The surface we are looking at is formed by three helical stretches and the loops beside them, where hydrophobic side chains lie among charged ones and exposed backbone. It belongs to a VapC family toxin from a type II toxin-antitoxin system of Actinomycetes, and the binder covering it is a nanobody.

Here is the target: MLVDTHILLWIAEDDPRLGERARELIGSRHPVYYSSMSVLELVIKKMRGRLRVANDICSHLDGEGLRQLPLVGEHSESIAEFPELIGHDPFDTVLLAQAKVKRLEFLTADRRLLALDYDWILDATK

And here is the starting nanobody: QVQLVESGGGLVQPGRSLRLSCAASGYINPAFRRAWYRQAPGKQRELVASITGGGSTNYADSVKGRFTISRDNGKNTVYLQMNSLKPEDTAVYYCNVGLGLYWGQGTQVTVSS

Predicted structure:
């Protein structure tokens, strides 16, 4: 299962928007991935002063028991399979494409991605 | 729904030992880190000890050499062996599964003469 960037933050902050079913899925799936693109997004938000995150994000997530899903060029090319997402957040679009190529469940709260109505796109608020 | 249940707390004299246990009621991915936190009255919750899925341990400086974390994946249980207890170890102790996915209700440890 691949988790969206915001889900990493919601877990860390004990955010009530993360649903009970989503918590159970994260706790029971093996492996649970985070994308290297999520690390980039977090670092950019930190640099812009919009987010406080610790240094060594990768070491922290790996130590918690998550596995990194590296971005490779094929994942980037695969965003073309979602032409309906032109103009959507490129971080979220790339994460969706990674999940599809790797045949992973994708856990997100993004309403546009959930509206695609794929059974492997899971709602993090439930 | 998975629940974490701590046990083994109590009132003890300084220099004595306690062993805390934390059992999970259901399946938890063994790759996730387990941890013990504590919260003393009027203080913030602090990390005491952690153990990764691979068995690597980490300890707060105040407990190094006195406390030992261990886990039994077959019983889905994590332990905290607390030796040479001091009054400053008095707190509610909580077990935690990595990323804050699950928290126990806590067990009181009181070290007093």

All structures are modeled, so take every effect on binding as a prediction, not a measurement. Numbering is sequential along each chain. Every replacement is in the binder, and each mutant is built from and compared with the best design so far, the reference.

## Mutant 1

We begin with N29->T/L101->M. In CDR1, N29 hydrogen-bonds to target G27, R29 and H30; in CDR3, L101 rests on target I26. Predicted binding drops sharply. The mutant cannot be placed reliably on the target. Losing asparagine's bonds may contribute, but either replacement could be responsible.

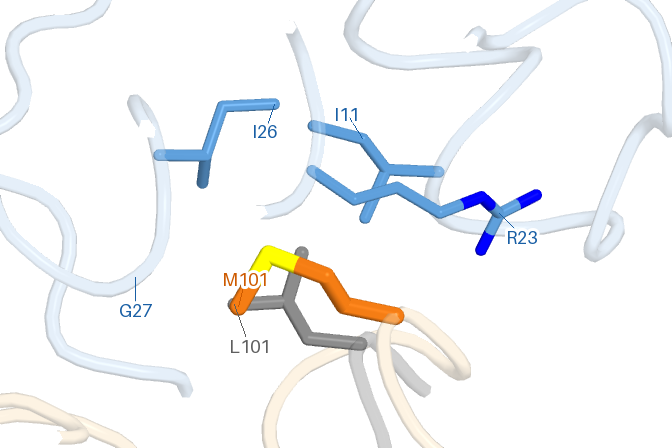
L101->M near target I11, R23, I26 and G27, with the old side chain gray, the new one orange and target residues blue. Dashes in these pictures mark polar contacts in a single prediction; the text goes by what most predictions agree on, which may be fewer bonds.

## Mutant 2

Next is A31->S/Y102->F. A31 only grazes target H30, E64 and G65, as Y102 does target R23 and E24. Predicted affinity improves, and this becomes the reference. S31 hydrogen-bonds to the backbone of target G65, while F102 lies against target R23, E24 and G27. Binder G100 also gains a backbone bond to target I11. The added hydroxyl, the better-seated ring or both may help.

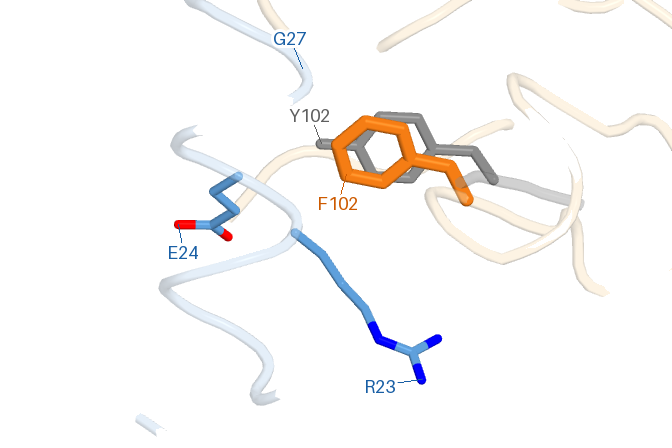
Y102->F beside target R23, E24 and G27.

## Mutant 3

L99->G/F102->Y changes the leucine touching target A12 and E64, and restores tyrosine beside target R23, E24 and G27. The pair is predicted to lower affinity. G99 merely brushes target I11 and Y102 has no lasting contact, suggesting that CDR3 loses useful packing.

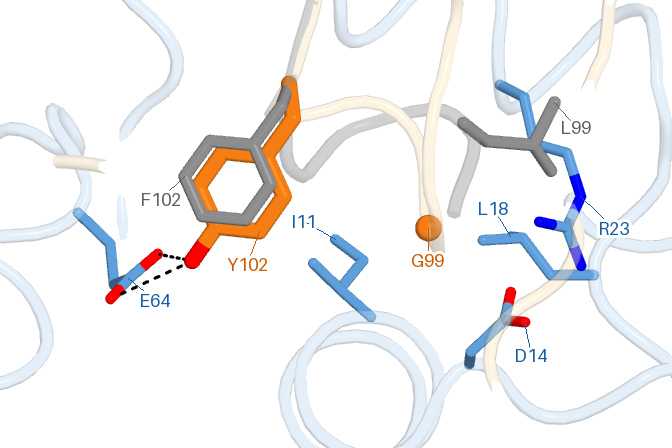
L99->G/F102->Y near target I11, R23 and E64, with the old binder laid onto the new pose.

## Mutant 4

Now take R33->L/G98->P/L101->D. R33 makes a salt bridge and a backbone bond with target E64, G98 skims target I11 and E64, and L101 contacts target I11 and I26. For this binder, the combination greatly hinders modeled binding. No dependable pose emerges. A lost charge pair, a constrained backbone and an acid facing hydrophobic residues are all plausible causes.

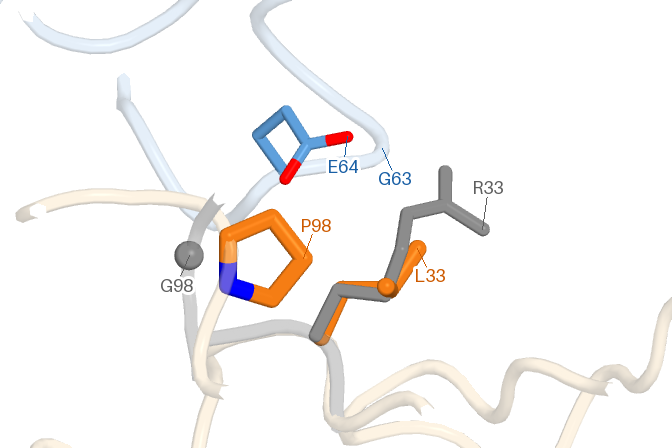
R33->L/G98->P near target G63 and E64, with the mutant laid onto the reference pose.

## Mutant 5

In CDR1, Y27 leans on target S28, and I28 hardly reaches target G27. If we make Y27->V/I28->P, binding is expected to be far poorer. The complex is too uncertain to read contacts from, though proline might distort the loop leading into binder N29.

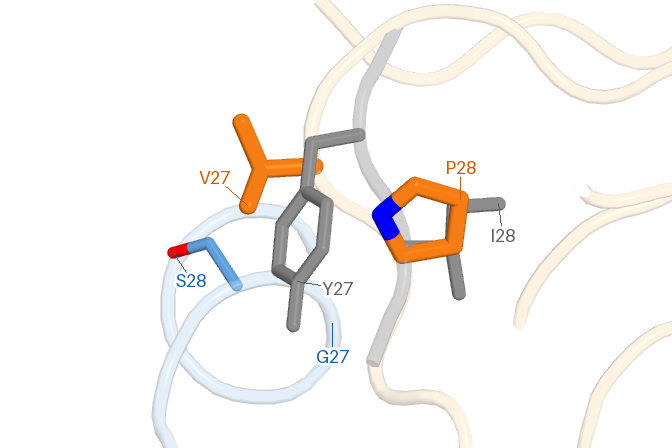
Y27->V/I28->P beside target G27 and S28.

## Mutant 6

F32->S/G98->W changes a ring nestled among target I26, G27, V32 and L66, and the glycine near target I11 and E64. Together they severely impair predicted binding. With no trustworthy pose, we can only suspect lost hydrophobic contact, crowding by tryptophan, or both.

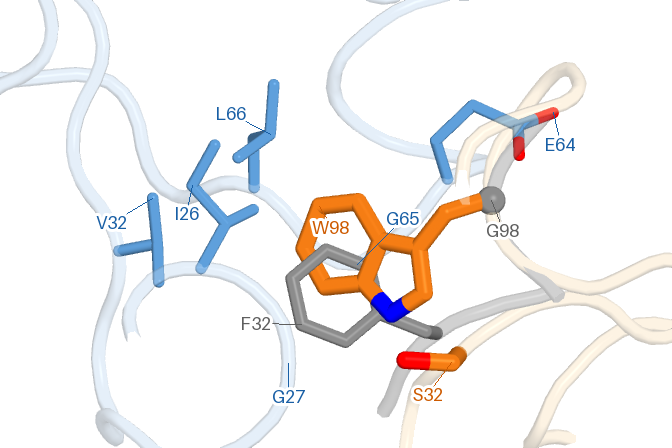
F32->S/G98->W with target I26, V32, E64 and L66.

## Mutant 7

We try F32->Y alone, adding a hydroxyl to the ring that meets target I26, G27, V32 and L66. Binding drops steeply, according to the model. No convincing placement is found, so contacts offer no explanation. In this reference, the hydroxyl may be hard to accommodate.

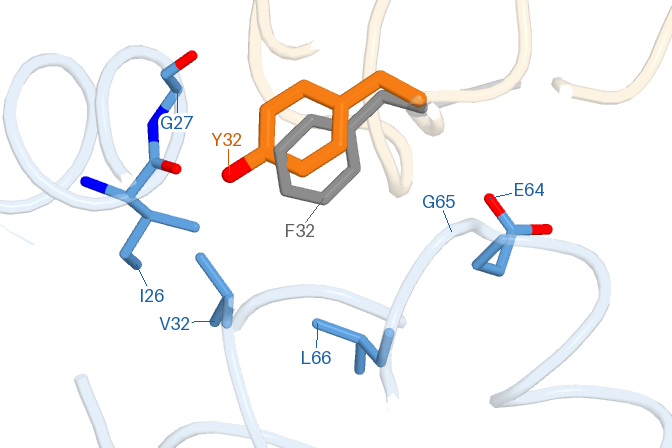
F32->Y near target I26, V32 and L66, with the mutant laid onto the reference pose.

## Mutant 8

F32->L/L99->I/F102->L alters three packing residues: F32 by target I26 and L66, L99 by target A12 and E64, and F102 by target R23, E24 and G27. Computed affinity is badly compromised. The pose is unresolved. All three stay hydrophobic, so shape probably matters as well.

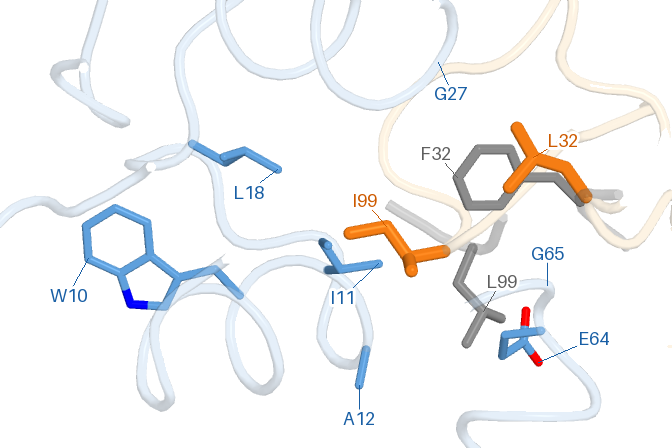
F32->L/L99->I near target I11, A12, G27 and E64, with the mutant laid onto the reference pose.

## Mutant 9

G100->N adds a side chain where the binder has only backbone bonds to target I11 and R23. It is predicted to enhance affinity, and we carry it forward. N100 hydrogen-bonds to the backbone of target I11 and A12, touches target D14 and keeps the R23 bond. A short amide seems well suited to this exposed backbone, even though binder W103 loses its bond to target D14.

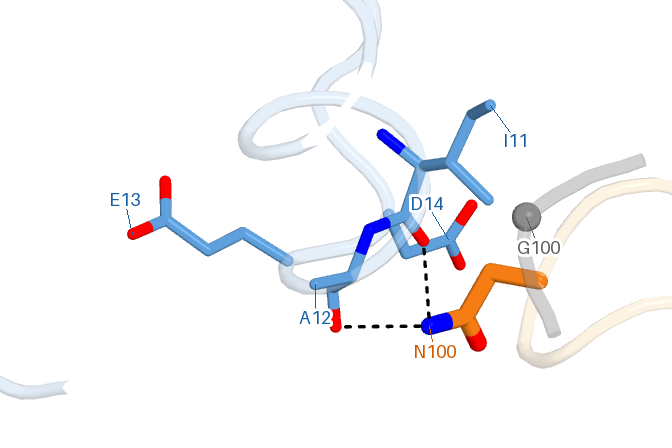
G100->N beside target I11, A12, E13 and D14.

## Mutant 10

Y27->S/F32->Y changes the ring on target S28 and the ring among target I26, G27, V32 and L66. For this binder, the pair is about neutral for predicted binding, so the reference stays. S27 makes little contact, while Y32 stays packed and hydrogen-bonds to the backbone of target I26. Why is tyrosine tolerated now? Perhaps binder N100 steadies the complex.

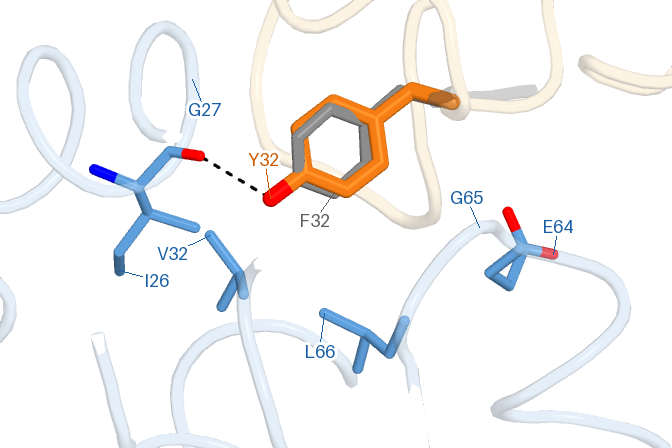
F32->Y among target I26, G27, G65 and L66.

## Mutant 11

N100 bonds to target I11, A12 and R23, and L101 sits against target R23 and I26. If we make N100->T/L101->I, binding is expected to be poorer. I101 keeps its contacts and adds target I11, but T100 lacks the bond to target A12. Threonine's shorter reach is a possible cause, though it is not tested alone.

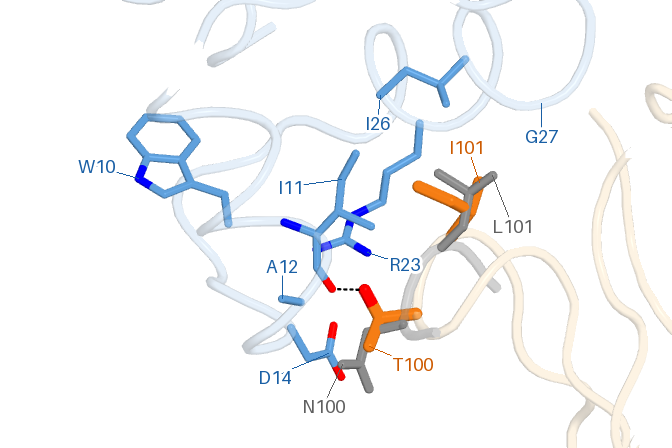
N100->T/L101->I with target I11, A12, D14, R23 and I26.

## Mutant 12

Consider F32->Y/N100->K/L101->F. F32 and L101 both touch target I26, and N100 holds the backbone of target I11 and A12. This set strongly impairs modeled binding. Y32 bonds to target I26 and F101 adds target I11 and L18, but K100 scarcely engages. Losing asparagine's bonds is a reasonable, unproven explanation.

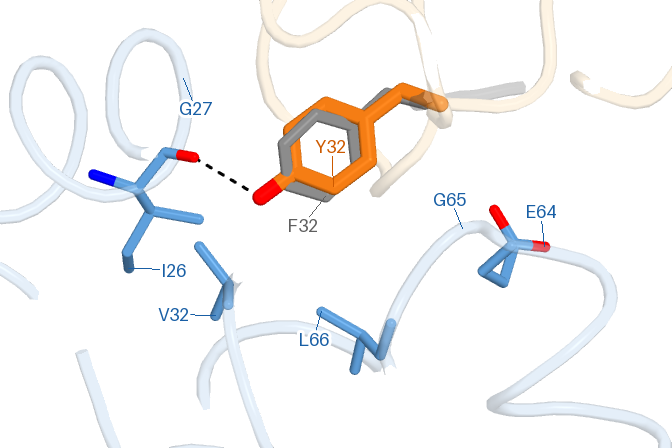
F32->Y near target I26, V32, G65 and L66.

## Mutant 13

We try Y27->S by itself, removing the ring from target S28. Modeled binding holds roughly steady, and the reference is unchanged. Serine only skims target G27 and S28, so the ring apparently contributes little.

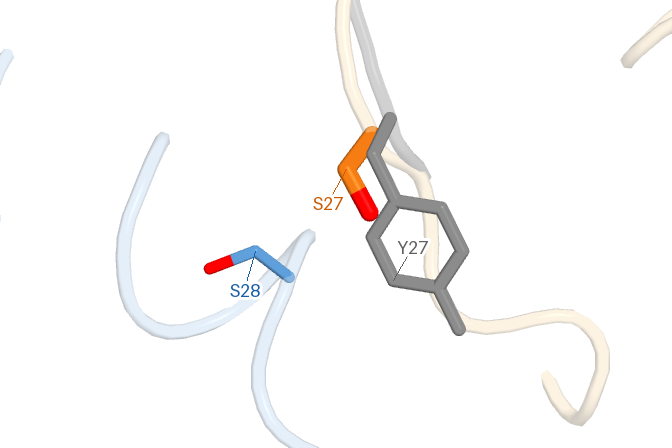
Y27->S beside target S28.

## Mutant 14

Y27->S/G54->S pairs that replacement beside target S28 with one at a CDR2 glycine lacking any stable contact. Predicted affinity is essentially unaltered, and we keep the reference. S27 makes only glancing contact and S54 none that persists, which probably explains the indifference.

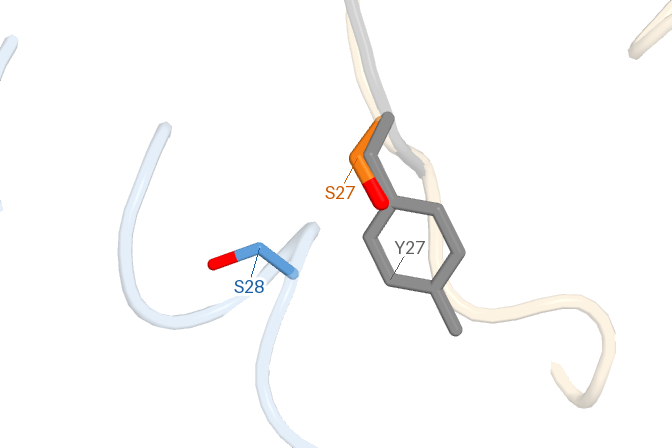
Y27->S next to target S28.

## Mutant 15

Y27->S/F32->Y/G98->L changes the rings on target S28 and around target I26, plus the glycine just within reach of target I11 and E64. It is predicted to enhance affinity and becomes the reference. Y32 again bonds to target I26, and L98 presses against target I11, E64 and L66. Because Y27->S/F32->Y was neutral, the gain points to leucine, which likely fills space that glycine left empty.

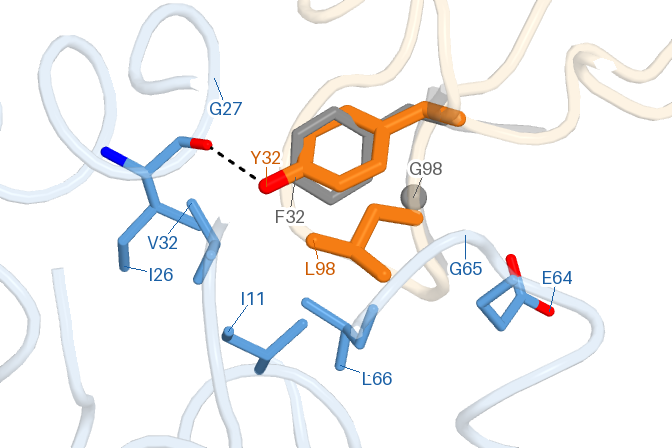
F32->Y/G98->L with target I11, I26, E64 and L66.

## Mutant 16

L99->Y enlarges a side chain touching target I11, A12 and E64. For this binder, it is about neutral in the prediction and is not kept. Tyrosine retains target I11 and E64, gives up A12 and bonds to the backbone of target H60, apparently an even trade.

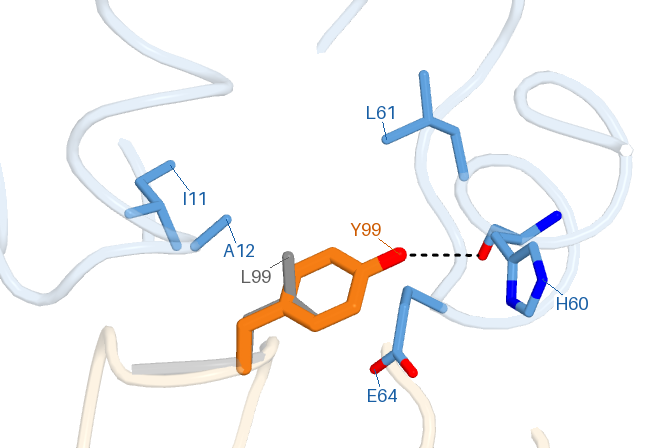
L99->Y near target I11, A12, H60 and E64.

## Mutant 17

In CDR3, L99 contacts target I11, A12 and E64, N100 bonds to target I11, A12 and R23, and F102 covers target R23 and G27. If we make L99->Q/N100->W/F102->T, binding is expected to be much poorer. Q99 and T102 hold no stable contact, W100 simply rests on target I11, and binder L98 loses target I11 and L66. The damage seems spread across the loop.

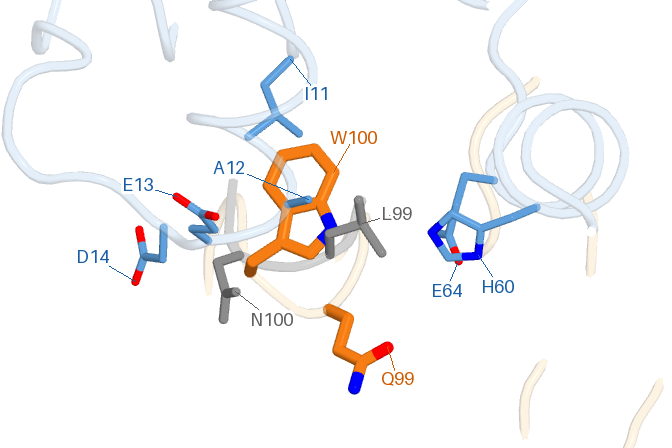
L99->Q/N100->W with target I11, A12, D14 and E64.

## Mutant 18

Consider N29->Y, at the asparagine bonded to target G27, R29 and H30. It greatly impairs predicted binding. Tyrosine keeps the backbone bond to target G27 and still touches H30, but the side-chain bonds disappear, and binder Y32 loses its packing against target I26 and L66. The small amide probably both grips the target and positions CDR1.

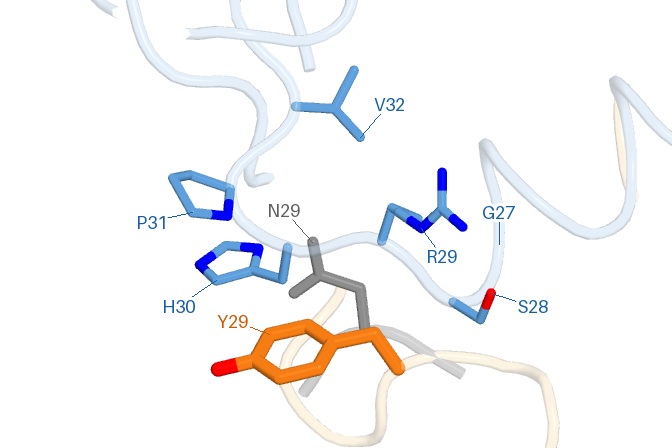
N29->Y beside target G27, R29 and H30.

## What the target asks for

The best design is mutant 15, with predicted binding far better than at the start. It carries Y27->S/A31->S/F32->Y/G98->L/G100->N/Y102->F.

Here is its sequence: QVQLVESGGGLVQPGRSLRLSCAASGSINPSYRRAWYRQAPGKQRELVASITGGGSTNYADSVKGRFTISRDNGKNTVYLQMNSLKPEDTAVYYCNVLLNLFWGQGTQVTVSS

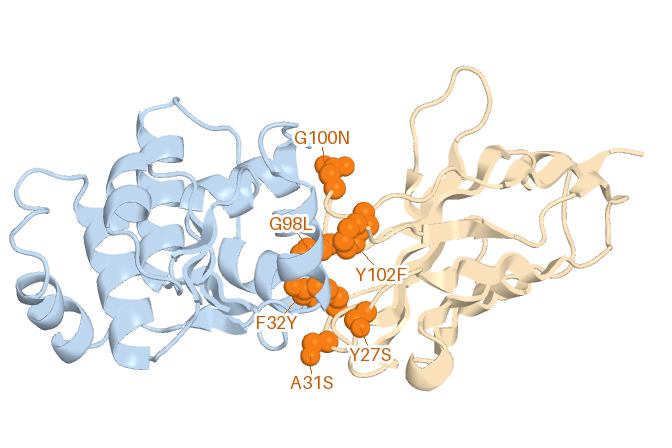
The final complex, with the target pale blue, the binder pale orange and side chains that differ from the start as orange spheres.

The predictions favor hydrophobic packing flanked by short hydrogen-bonding side chains. On the binder, that means asparagine at 29 for target R29 and H30, asparagine at 100 for the backbone of target I11 and A12, and leucine at 98 against target I11, E64 and L66. They also favor a ring at binder position 32 beside target I26, with tyrosine tolerated only in designs that have N100.

Less directly, since these changed only in combination, they support binder R33 paired with target E64, serine at 31, leucine at 101 and phenylalanine at 102. Binder position 99 accepts leucine or tyrosine, and 27 and 54 tolerate serine. What the predictions disfavor is replacing either asparagine, and combinations that shrink the rings at 32 or 102, strip CDR3 of its packing, or bring proline or a charge into the contact loops.